# Editing an antibody Fv against an Aurantimonas cupin domain-containing protein

Target sequence: MLIKDHNDGVLEKWRDGVMTQMRVSAVTGAHQICVFEQWCEKGLGAPTHHHAVEEILEVMGGTAEIHVGSETVVVTANQSVLIPAGARHGFRNVGDDILHVRATIASPIFEGRYEDESEQTRRWVPEF

Starting binder: VH: QVQLQESGPGLVKPSQTLSLTCSFSGFSMSPYGVLIGWIRQPSGKGLEWLAYIKSNDEKSYNPSLKSRLTISKDTSKNQVSLKITSVTAADTAVYFCARTFLASLNYWGQGTLVTVSS VL: DIQMTQSTSSLSASVGDRVTITCRASQRVNNKLAWYQQKPGKAVKLLIYYAIFLNSGVPSRFSGSGSGTDYTLTISSLQQEDFATYFCQQGLKNPFTFGQGTKLEIK

A model of the two together, with the target as the first chain:
């Protein structure tokens, strides 16, 4: 049994104004899923990208504008969006307070392809 | 914009119960992740954390004061309250409420002075 | 309880100076360390969270550094409005605890 205390999590600056904490991934012993949380300043979030696996993006606090394919919705706390495998998606904080989200991805690492080439495409890959 | 404001009695007699209210605006307590806490500062002394409460009603108290503290919330009114029983002169302080963010307190109220005096 | 120690209680400096304020924890705090500015009659202001990250709206002359038990707040070029009391705080373990404060005064 593997127990993860979230107080032991390392805070990562994913991009300017977007802070991330990994909860579960390959580096904590997961084989099939990863879970992480993000805190996004106003106007910021994730640029358009896709990945080969499903994602559940849950809003824990604040207000997100989320796009999936050609659809755009505004999502608030206690709501989630299912992002199909391969779908282009992204989100941004459209509220006046910090946006807090949780992502669950059907892969033990984060791996995605961004339309913006400057973005890091793989995270939480174990070292040997 | 995020704002917090404390209200309290100003003057309390020894052995009575001190009651404080924090009114907040510009955010809602979500089901998880947002904590509102109370901090006090006695004159000429440092800051002392007292208690916090989550939107799911999970509570935490400073262990040295736990027997005298009760924190509660009313989410429909955007209010968090703190009670301190059996007060003494040692409870004279400025009392602040504040909101947590990533192991820190990113918004604070202005503070309210409470004096315990006969 | 984790004790937070700011070894300097008062510090004098002039506008334009580079100022450092230190904070030591009695045990490791895993970078869950915040810095605050307090002025009389004003709400306390968060400057730095998680030891090194600048809070939104805080001027870039403020920075944080350190790890383990030893942490530092730096003001790279002191301004008139920076004369205040500065506190560190650990957020790893209950109860959250604060340093005693360092008062930064005009020379």
């Amino acid at each position: 049994m593997l127990i993860k205390d979230h107080n032991d999590g390392v805070l990562e600056k994913w991009r300017d104004g977007v802070m991330t904490q990994m909860r579960v991934s390959a580096v904590t012993g997961a084989h099939q899923i990863c879970v992480f949380e993000q805190w996004c300043e106003k106007g910021l979030g994730a640029p358009t990208h896709h990945h080969a696996v499903e994602e559940i993006l849950e809003v824990m606090g604040g207000t997100a504008e989320i796009h999936v394919g050609s659809e755009t919705v505004v999502v608030t706390a206690n709501q989630s969006v299912l992002i199909p495998a391969g779908a282009r998606h992204g989100f941004r904080n459209v509220g006046d307070d910090i946006l807090h989200v949780r992502a669950t991805i059907a892969s033990p690492i984060f791996e995605g392809r961004y339309e913006d080439e400057s973005e890091q495409t793989r995270r939480w890959v174990p070292e040997f | 914009q995020v704002q917090l404001q404390e209200s309290g009695p100003g003057l309390v007699k020894p052995s009575q119960t001190l009651s404080l209210t924090c009114s907040f605006s510009g955010f809602s307590m979500s089901p998880y992740g947002v904590l509102i806490g109370w901090i006090r500062q006695p004159s000429g002394k440092g800051l002392e954390w007292l208690a916090y409460i989550k939107s799911n009603d999970e509570k935490s108290y400073n262990p040295s004061l736990k027997s005298r503290l009760t924190i509660s919330k009313d989410t429909s009114k955007n209010q968090v309250s703190l009670k301190i029983t059996s007060v003494t002169a040692a409870d004279t302080a400025v009392y602040f409420c504040a909101r947590t963010f990533l192991a820190s307190l990113n918004y604070w109220g202005q503070g309210t002075l409470v004096t315990v005096s006969s | 309880d984790i004790q937070m120690t700011q070894s300097t209680s008062s510090l004098s400096a002039s506008v334009g100076d580079r100022v450092t304020i230190t904070c030591r924890a009695s045990q490791r705090v895993n970078n869950k360390l915040a810095w605050y500015q307090q002025k009389p009659g004003k709400a306390v202001k968060l400057l730095i969270y998680y030891a090194i990250f600048l809070n939104s709206g805080v001027p870039s002359r403020f920075s944080g550094s350190g790890s383990g038990t030893d942490y530092t707040l730096t003001i790279s070029s002191l301004q008139q409005e920076d004369f205040a009391t500065y506190f560190c705080q650990q957020g790893l373990k209950n109860p959250f605890t604060f340093g005693q404060g360092t008062k930064l005064e005009i020379k």

The site spans strand residues such as Met19, Trp39 and Met60 and loop residues such as Asn7, Leu11 and Asp97. Target residues carry no prefix, while H: and L: mark the binder's heavy and light chains, each numbered sequentially. The reference is the best design so far, and each variant is built on it. All structures and outcomes here, however plausible, are computed rather than measured.

## H:His27 and L:Ser53

Problem: Histidine in place of H:Phe27 alters a marginal contact with Asp97. Serine in place of L:Phe53 removes a ring lying against Leu11, Lys13 and Met19. Would one anticipate weaker binding?

Solution: Yes, much weaker binding is predicted, with no reliable pose. Lost ring packing is a plausible cause, though either edit could contribute.

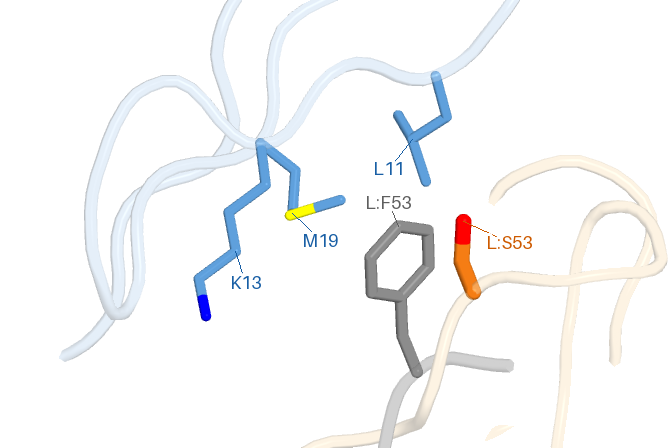
Serine in place of L:Phe53, with the old side chain gray, the new one orange, and target Leu11, Lys13 and Met19 blue. In every panel, a dashed line is a polar contact in that particular model; the description keeps to bonds found in a majority of the models.

## L:Tyr53 and L:Tyr92

Problem: Tyrosine in place of L:Phe53 adds a hydroxyl to that same ring. Tyrosine in place of L:Leu92 enlarges a residue that grazes Asn7. Would you keep this variant or drop it?

Solution: Keep it; predicted binding improves, and it becomes the reference. L:Tyr53 retains the packing and hydrogen-bonds to the Leu11 backbone. L:Tyr92 rests against Asn7, bonds to it through its own backbone, and hydrogen-bonds to Asp8. Tyrosine's mix of ring and hydroxyl probably suits these loop residues.

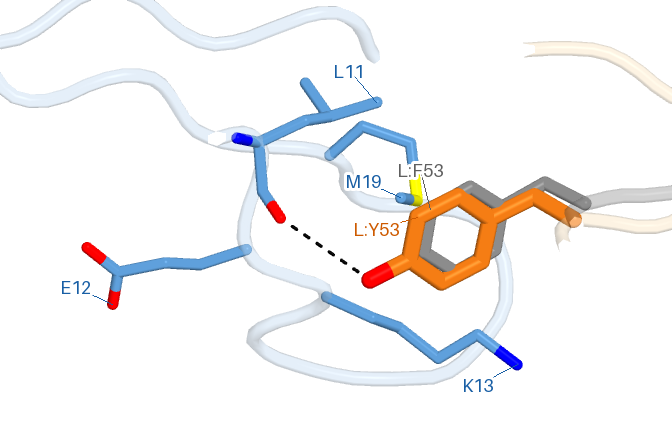
Tyrosine in place of L:Phe53, with Leu11, Glu12, Lys13 and Met19.

## H:Val32 and L:Tyr30

Problem: This variant has valine in place of H:Tyr32, which lies against Met60, and tyrosine in place of L:Asn30, which brushes Asp8. Gain, loss or neutral?

Solution: A large predicted loss. No dependable pose emerges, so contacts cannot explain it.

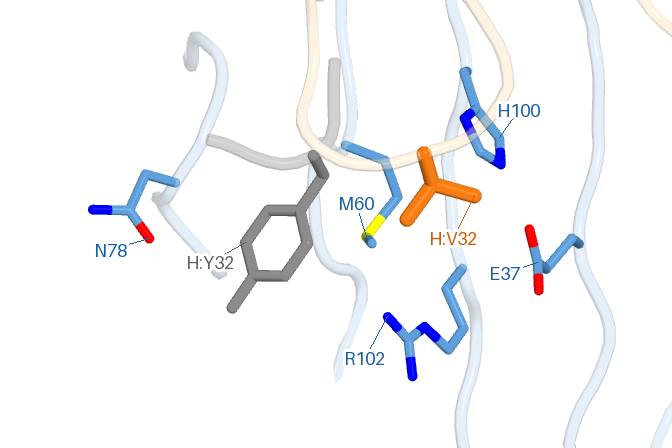
Valine in place of H:Tyr32, overlaid on the earlier pose near Met60, His100 and Arg102.

## H:Met30 and L:Asn49

Problem: Take methionine in place of H:Ser30, which hydrogen-bonds to the Met60 backbone, and asparagine in place of L:Tyr49, a framework residue covering Leu11 and Met19. How does the interaction respond?

Solution: It is greatly diminished in the prediction, and the binder's placement is uncertain. Losing the serine hydroxyl, the hydrophobic cover or both may be responsible.

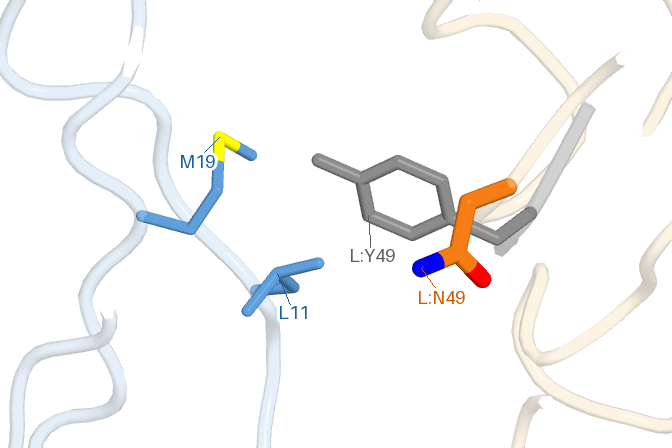
Asparagine in place of L:Tyr49, overlaid on the earlier pose near Leu11 and Met19.

## L:Leu50 and L:Asn92

Problem: Consider leucine in place of L:Tyr50, which touches Leu11 and hydrogen-bonds to Gln21 and the Gly9 backbone. Add asparagine in place of L:Tyr92, the partner of Asn7 and Asp8. Would one anticipate weaker binding?

Solution: Yes, far weaker binding is expected, without a trustworthy pose. Both edits remove rings, whose broad faces may be hard to replace.

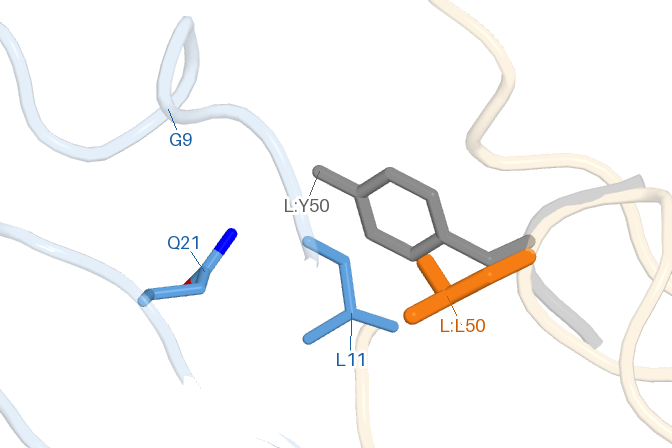
Leucine in place of L:Tyr50, overlaid on the earlier pose near Gly9, Leu11 and Gln21.

## H:Gly99 and L:Ile92

Problem: Here glycine stands in place of H:Arg99, which forms a salt bridge with Asp97, and isoleucine in place of L:Tyr92, which engages Asn7 and Asp8. Keep or drop?

Solution: Drop it; predicted binding suffers badly and no clear pose results. Glycine cannot pair with Asp97, nor can isoleucine's side chain hydrogen-bond to Asp8, so either may matter.

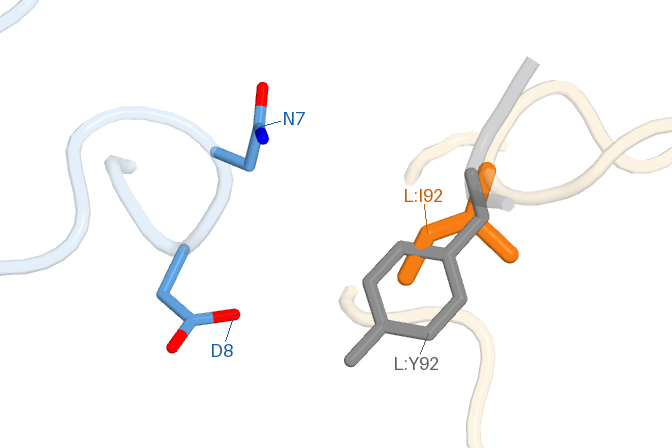
Isoleucine in place of L:Tyr92, with Asn7 and Asp8.

## H:Leu101 and L:Ile50

Problem: Leucine in place of H:Phe101 changes the contact with Trp39 and Ile98. Isoleucine in place of L:Tyr50 changes that with Gly9, Leu11 and Gln21. Gain, loss or neutral?

Solution: A large computed loss, with the pose unresolved. Hydrophobic character alone apparently cannot replace a flat ring at one or both positions.

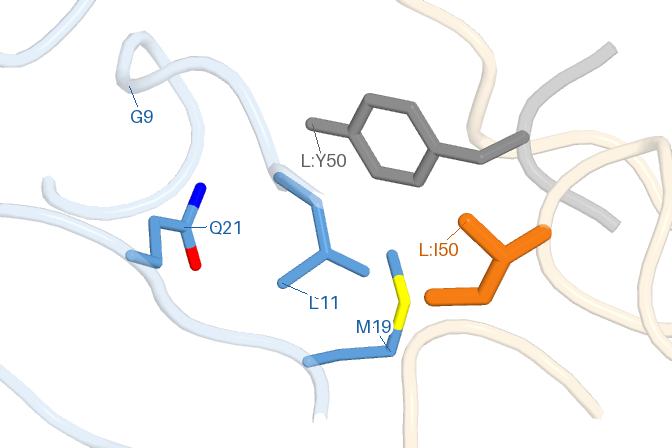
Isoleucine in place of L:Tyr50, with Gly9, Leu11, Met19 and Gln21.

## H:Lys99 and L:Leu50

Problem: Lysine in place of H:Arg99, the partner of Asp97, accompanies leucine in place of L:Tyr50, which meets Gly9, Leu11 and Gln21. What happens to the interaction?

Solution: It is predicted to diminish sharply, leaving no credible pose. Lysine preserves the charge, so the cause may be its different geometry or the missing L:Tyr50 ring.

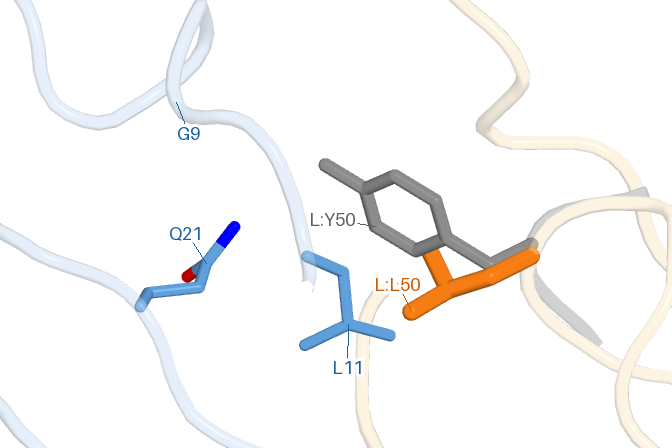
Leucine in place of L:Tyr50, superposed on the earlier pose beside Gly9, Leu11 and Gln21.

## H:Arg32 and H:Asn101

Problem: Take arginine in place of H:Tyr32, which touches Met60, and asparagine in place of H:Phe101, which touches Trp39 and Ile98. Would one anticipate weaker binding?

Solution: Yes, much weaker binding is predicted, and the pose is unreliable. Polar groups probably make poor partners for these nonpolar residues.

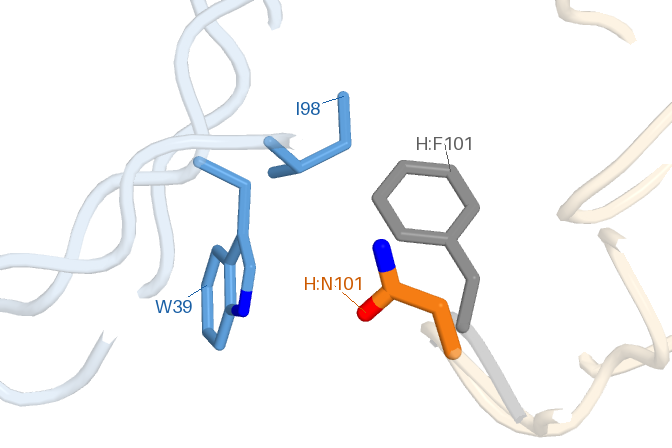
Asparagine in place of H:Phe101, overlaid on the earlier pose near Trp39 and Ile98.

## H:Tyr99 and L:Arg49

Problem: This variant puts tyrosine in place of H:Arg99, paired with Asp97, and arginine in place of L:Tyr49, which covers Leu11 and Met19. Keep or drop?

Solution: Drop it; modelled binding suffers greatly, with no settled pose. Likely reasons are the lost salt bridge and a new charge beside hydrophobic residues.

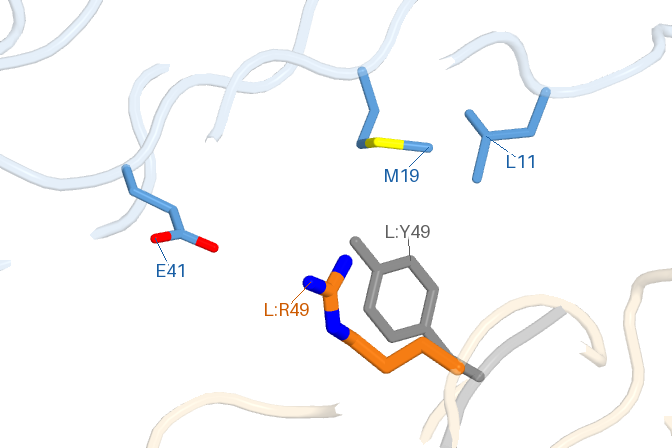
Arginine in place of L:Tyr49, with Leu11, Met19 and Glu41.

## H:Asp31 and H:Arg106

Problem: Aspartate in place of H:Pro31 and arginine in place of H:Asn106 change two residues without consistent target contacts. Gain, loss or neutral?

Solution: A large predicted gain, giving a new reference. H:Arg106 forms a salt bridge with Glu41 and touches Ile98. H:Asp31 meets Gly61 and hydrogen-bonds to the Gly62 backbone, though it sits near the like-charged Asp97.

Elsewhere, H:Gln1 and H:Tyr32 gain backbone hydrogen bonds to Asp96 and Met60 respectively, H:Tyr32 reaches His100, and L:Tyr50 loses its Gln21 bond. The broader heavy-chain interface probably explains the gain, but neither edit is tested alone.

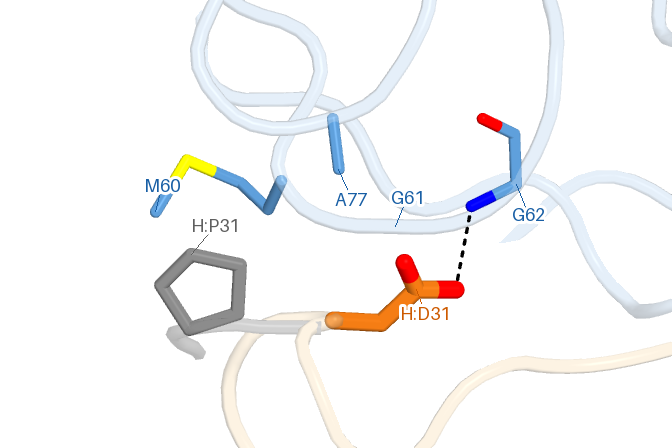
Aspartate in place of H:Pro31 near Met60, Gly61, Gly62 and Ala77, with the old binder overlaid on the new pose.

## L:Phe50 and L:Trp92

Problem: Consider phenylalanine in place of L:Tyr50, now lying on Leu11 and bonded to the Gly9 and Leu11 backbones. Add tryptophan in place of L:Tyr92, which engages Asn7 and Asp8. How does the interaction respond?

Solution: Its predicted strength is about unaltered, so the reference stays. The new rings keep the Leu11 packing and the Asn7 contacts. The hydroxyl bonds vanish, as do the contacts of L:Asn30 with Asp8 and H:Arg106 with Ile98. Rings seem to matter more than hydroxyls here.

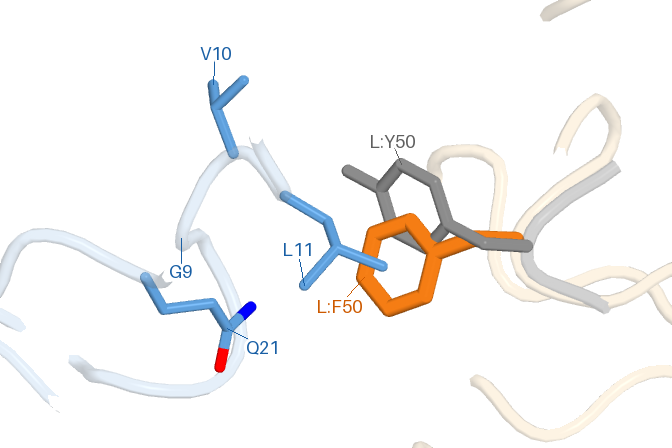
Phenylalanine in place of L:Tyr50, with Gly9, Val10, Leu11 and Gln21.

## H:Asn33 and L:Trp96

Problem: Take asparagine in place of H:Gly33 and tryptophan in place of L:Phe96. Neither original residue holds a target contact. Would one anticipate weaker binding?

Solution: No, comparable binding is predicted, and the reference stands. Neither replacement engages the target consistently, which likely explains this. L:Tyr50 trades its Leu11 backbone bond for one to Gln21.

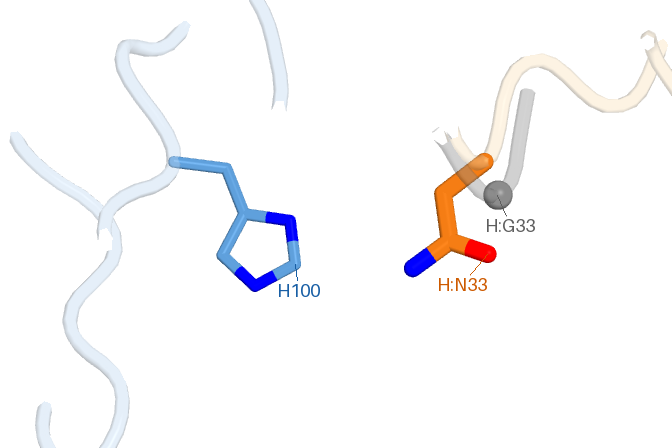
Asparagine in place of H:Gly33, with His100.

## H:Ile101 and L:Ser53

Problem: This variant has isoleucine in place of H:Phe101, which meets Trp39 and Ile98. It also has serine in place of L:Tyr53, which covers Leu11, Lys13 and Met19 and bonds to the Leu11 backbone. Keep or drop?

Solution: Drop it; predicted binding suffers severely. H:Ile101 retains only Ile98, and L:Ser53 merely grazes Met19. H:Tyr32 gains a bond to Arg102, but H:Arg106 leaves Ile98, L:Asn30 loses its Asp8 bond, and L:Lys32 loses one to Asn7. Reduced aromatic packing is the likely cause.

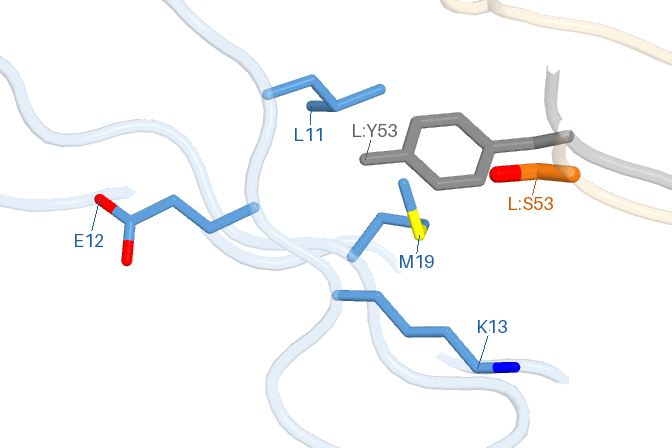
Serine in place of L:Tyr53, with Leu11, Glu12, Lys13 and Met19.

## L:Ile29 and L:Lys31

Problem: Isoleucine in place of L:Val29 and lysine in place of L:Asn31 alter residues lacking stable target contacts. Gain, loss or neutral?

Solution: Neutral in the prediction, presumably because the replacements also make no lasting contact. The reference is unchanged.

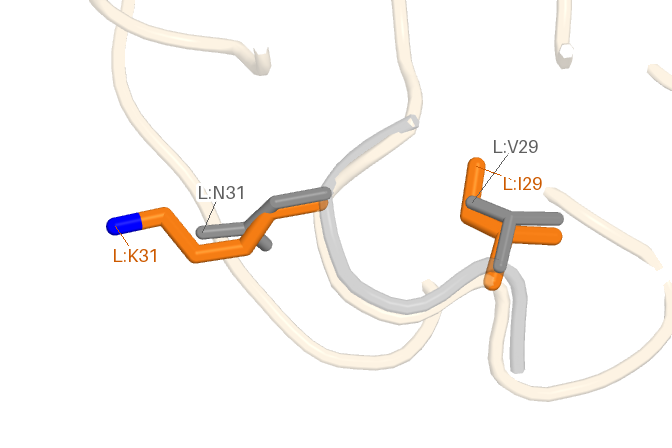
Isoleucine in place of L:Val29 and lysine in place of L:Asn31, with no target residue near enough to draw.

## H:Asn31 and H:Ser32

Problem: Take asparagine in place of H:Asp31, which contacts Gly61 and Gly62 near Asp97, and serine in place of H:Tyr32, which contacts Met60 and His100. What happens to the interaction?

Solution: It is predicted to stay about the same, and the reference remains. H:Asn31 keeps only Gly61, while H:Ser32 loses His100 but keeps the packing and backbone bond with Met60. L:Tyr50 again swaps its Leu11 bond for Gln21. The backbone bond needs no ring, and relief of repulsion from Asp97 may offset the losses.

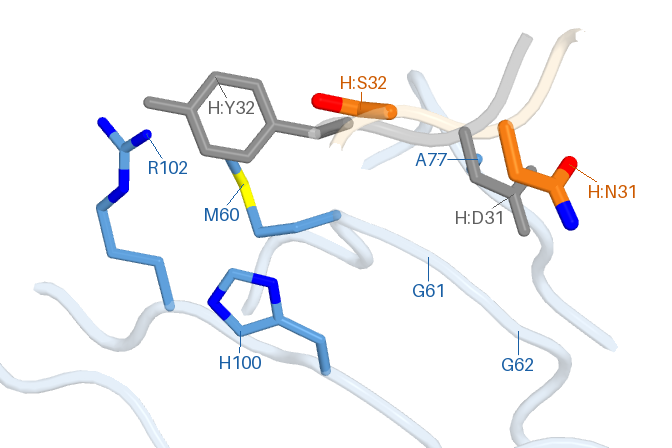
Asparagine in place of H:Asp31 and serine in place of H:Tyr32, with Met60, Gly61, Gly62 and His100.

## H:Tyr31 and L:Glu52

Problem: Consider tyrosine in place of H:Asp31, which touches Gly61 and bonds to Gly62 near Asp97, and glutamate in place of L:Ile52, which has no regular contact. Would one anticipate weaker binding?

Solution: No, better binding is predicted, and this becomes the reference. H:Tyr31 lies across Gly61, Gly62 and Ala77, while L:Glu52 finds no steady partner. H:Arg106 leaves Ile98, and L:Tyr50 exchanges its Leu11 bond for Gln21. A ring plausibly suits these small residues and avoids repelling Asp97, though L:Glu52 may contribute too.

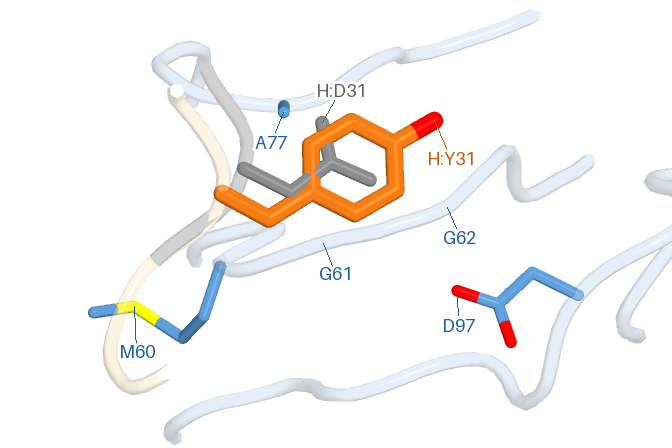
Tyrosine in place of H:Asp31, with Gly61, Gly62, Ala77 and Asp97.

## What this target wants

The best design overall: VH: QVQLQESGPGLVKPSQTLSLTCSFSGFSMSYYGVLIGWIRQPSGKGLEWLAYIKSNDEKSYNPSLKSRLTISKDTSKNQVSLKITSVTAADTAVYFCARTFLASLRYWGQGTLVTVSS VL: DIQMTQSTSSLSASVGDRVTITCRASQRVNNKLAWYQQKPGKAVKLLIYYAEYLNSGVPSRFSGSGSGTDYTLTISSLQQEDFATYFCQQGYKNPFTFGQGTKLEIK

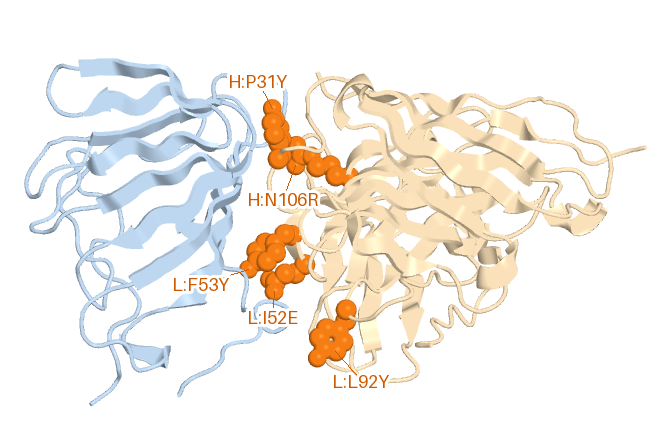
The whole final complex, with the target pale blue, the binder pale orange, and side chains that differ from the start as orange spheres.

This design carries H:Tyr31, H:Arg106, L:Glu52, L:Tyr53 and L:Tyr92. Its interface is modelled with confidence, and its predicted binding is far better than the start's. Because edits come in pairs, individual preferences remain inferences.

On the light chain, the predictions favor aromatic rings: L:Tyr49, L:Tyr50 and L:Tyr53 around the Leu11 and Met19 patch, and L:Tyr92 against Asn7. L:Phe50 and L:Trp92 are tolerated together.

On the heavy chain, they favor H:Phe101 against Trp39 and Ile98, beside the unedited H:Leu102, and arginines at H:99 and H:106 facing Asp97 and Glu41. They also favor tyrosine at H:31 over Gly61 and Gly62, whereas H:32 can accept serine, at least alongside H:Asn31.

The predictions argue against trading the rings at L:49, L:50, L:53, L:92 or H:101 for non-aromatic side chains, and against giving up H:Arg99.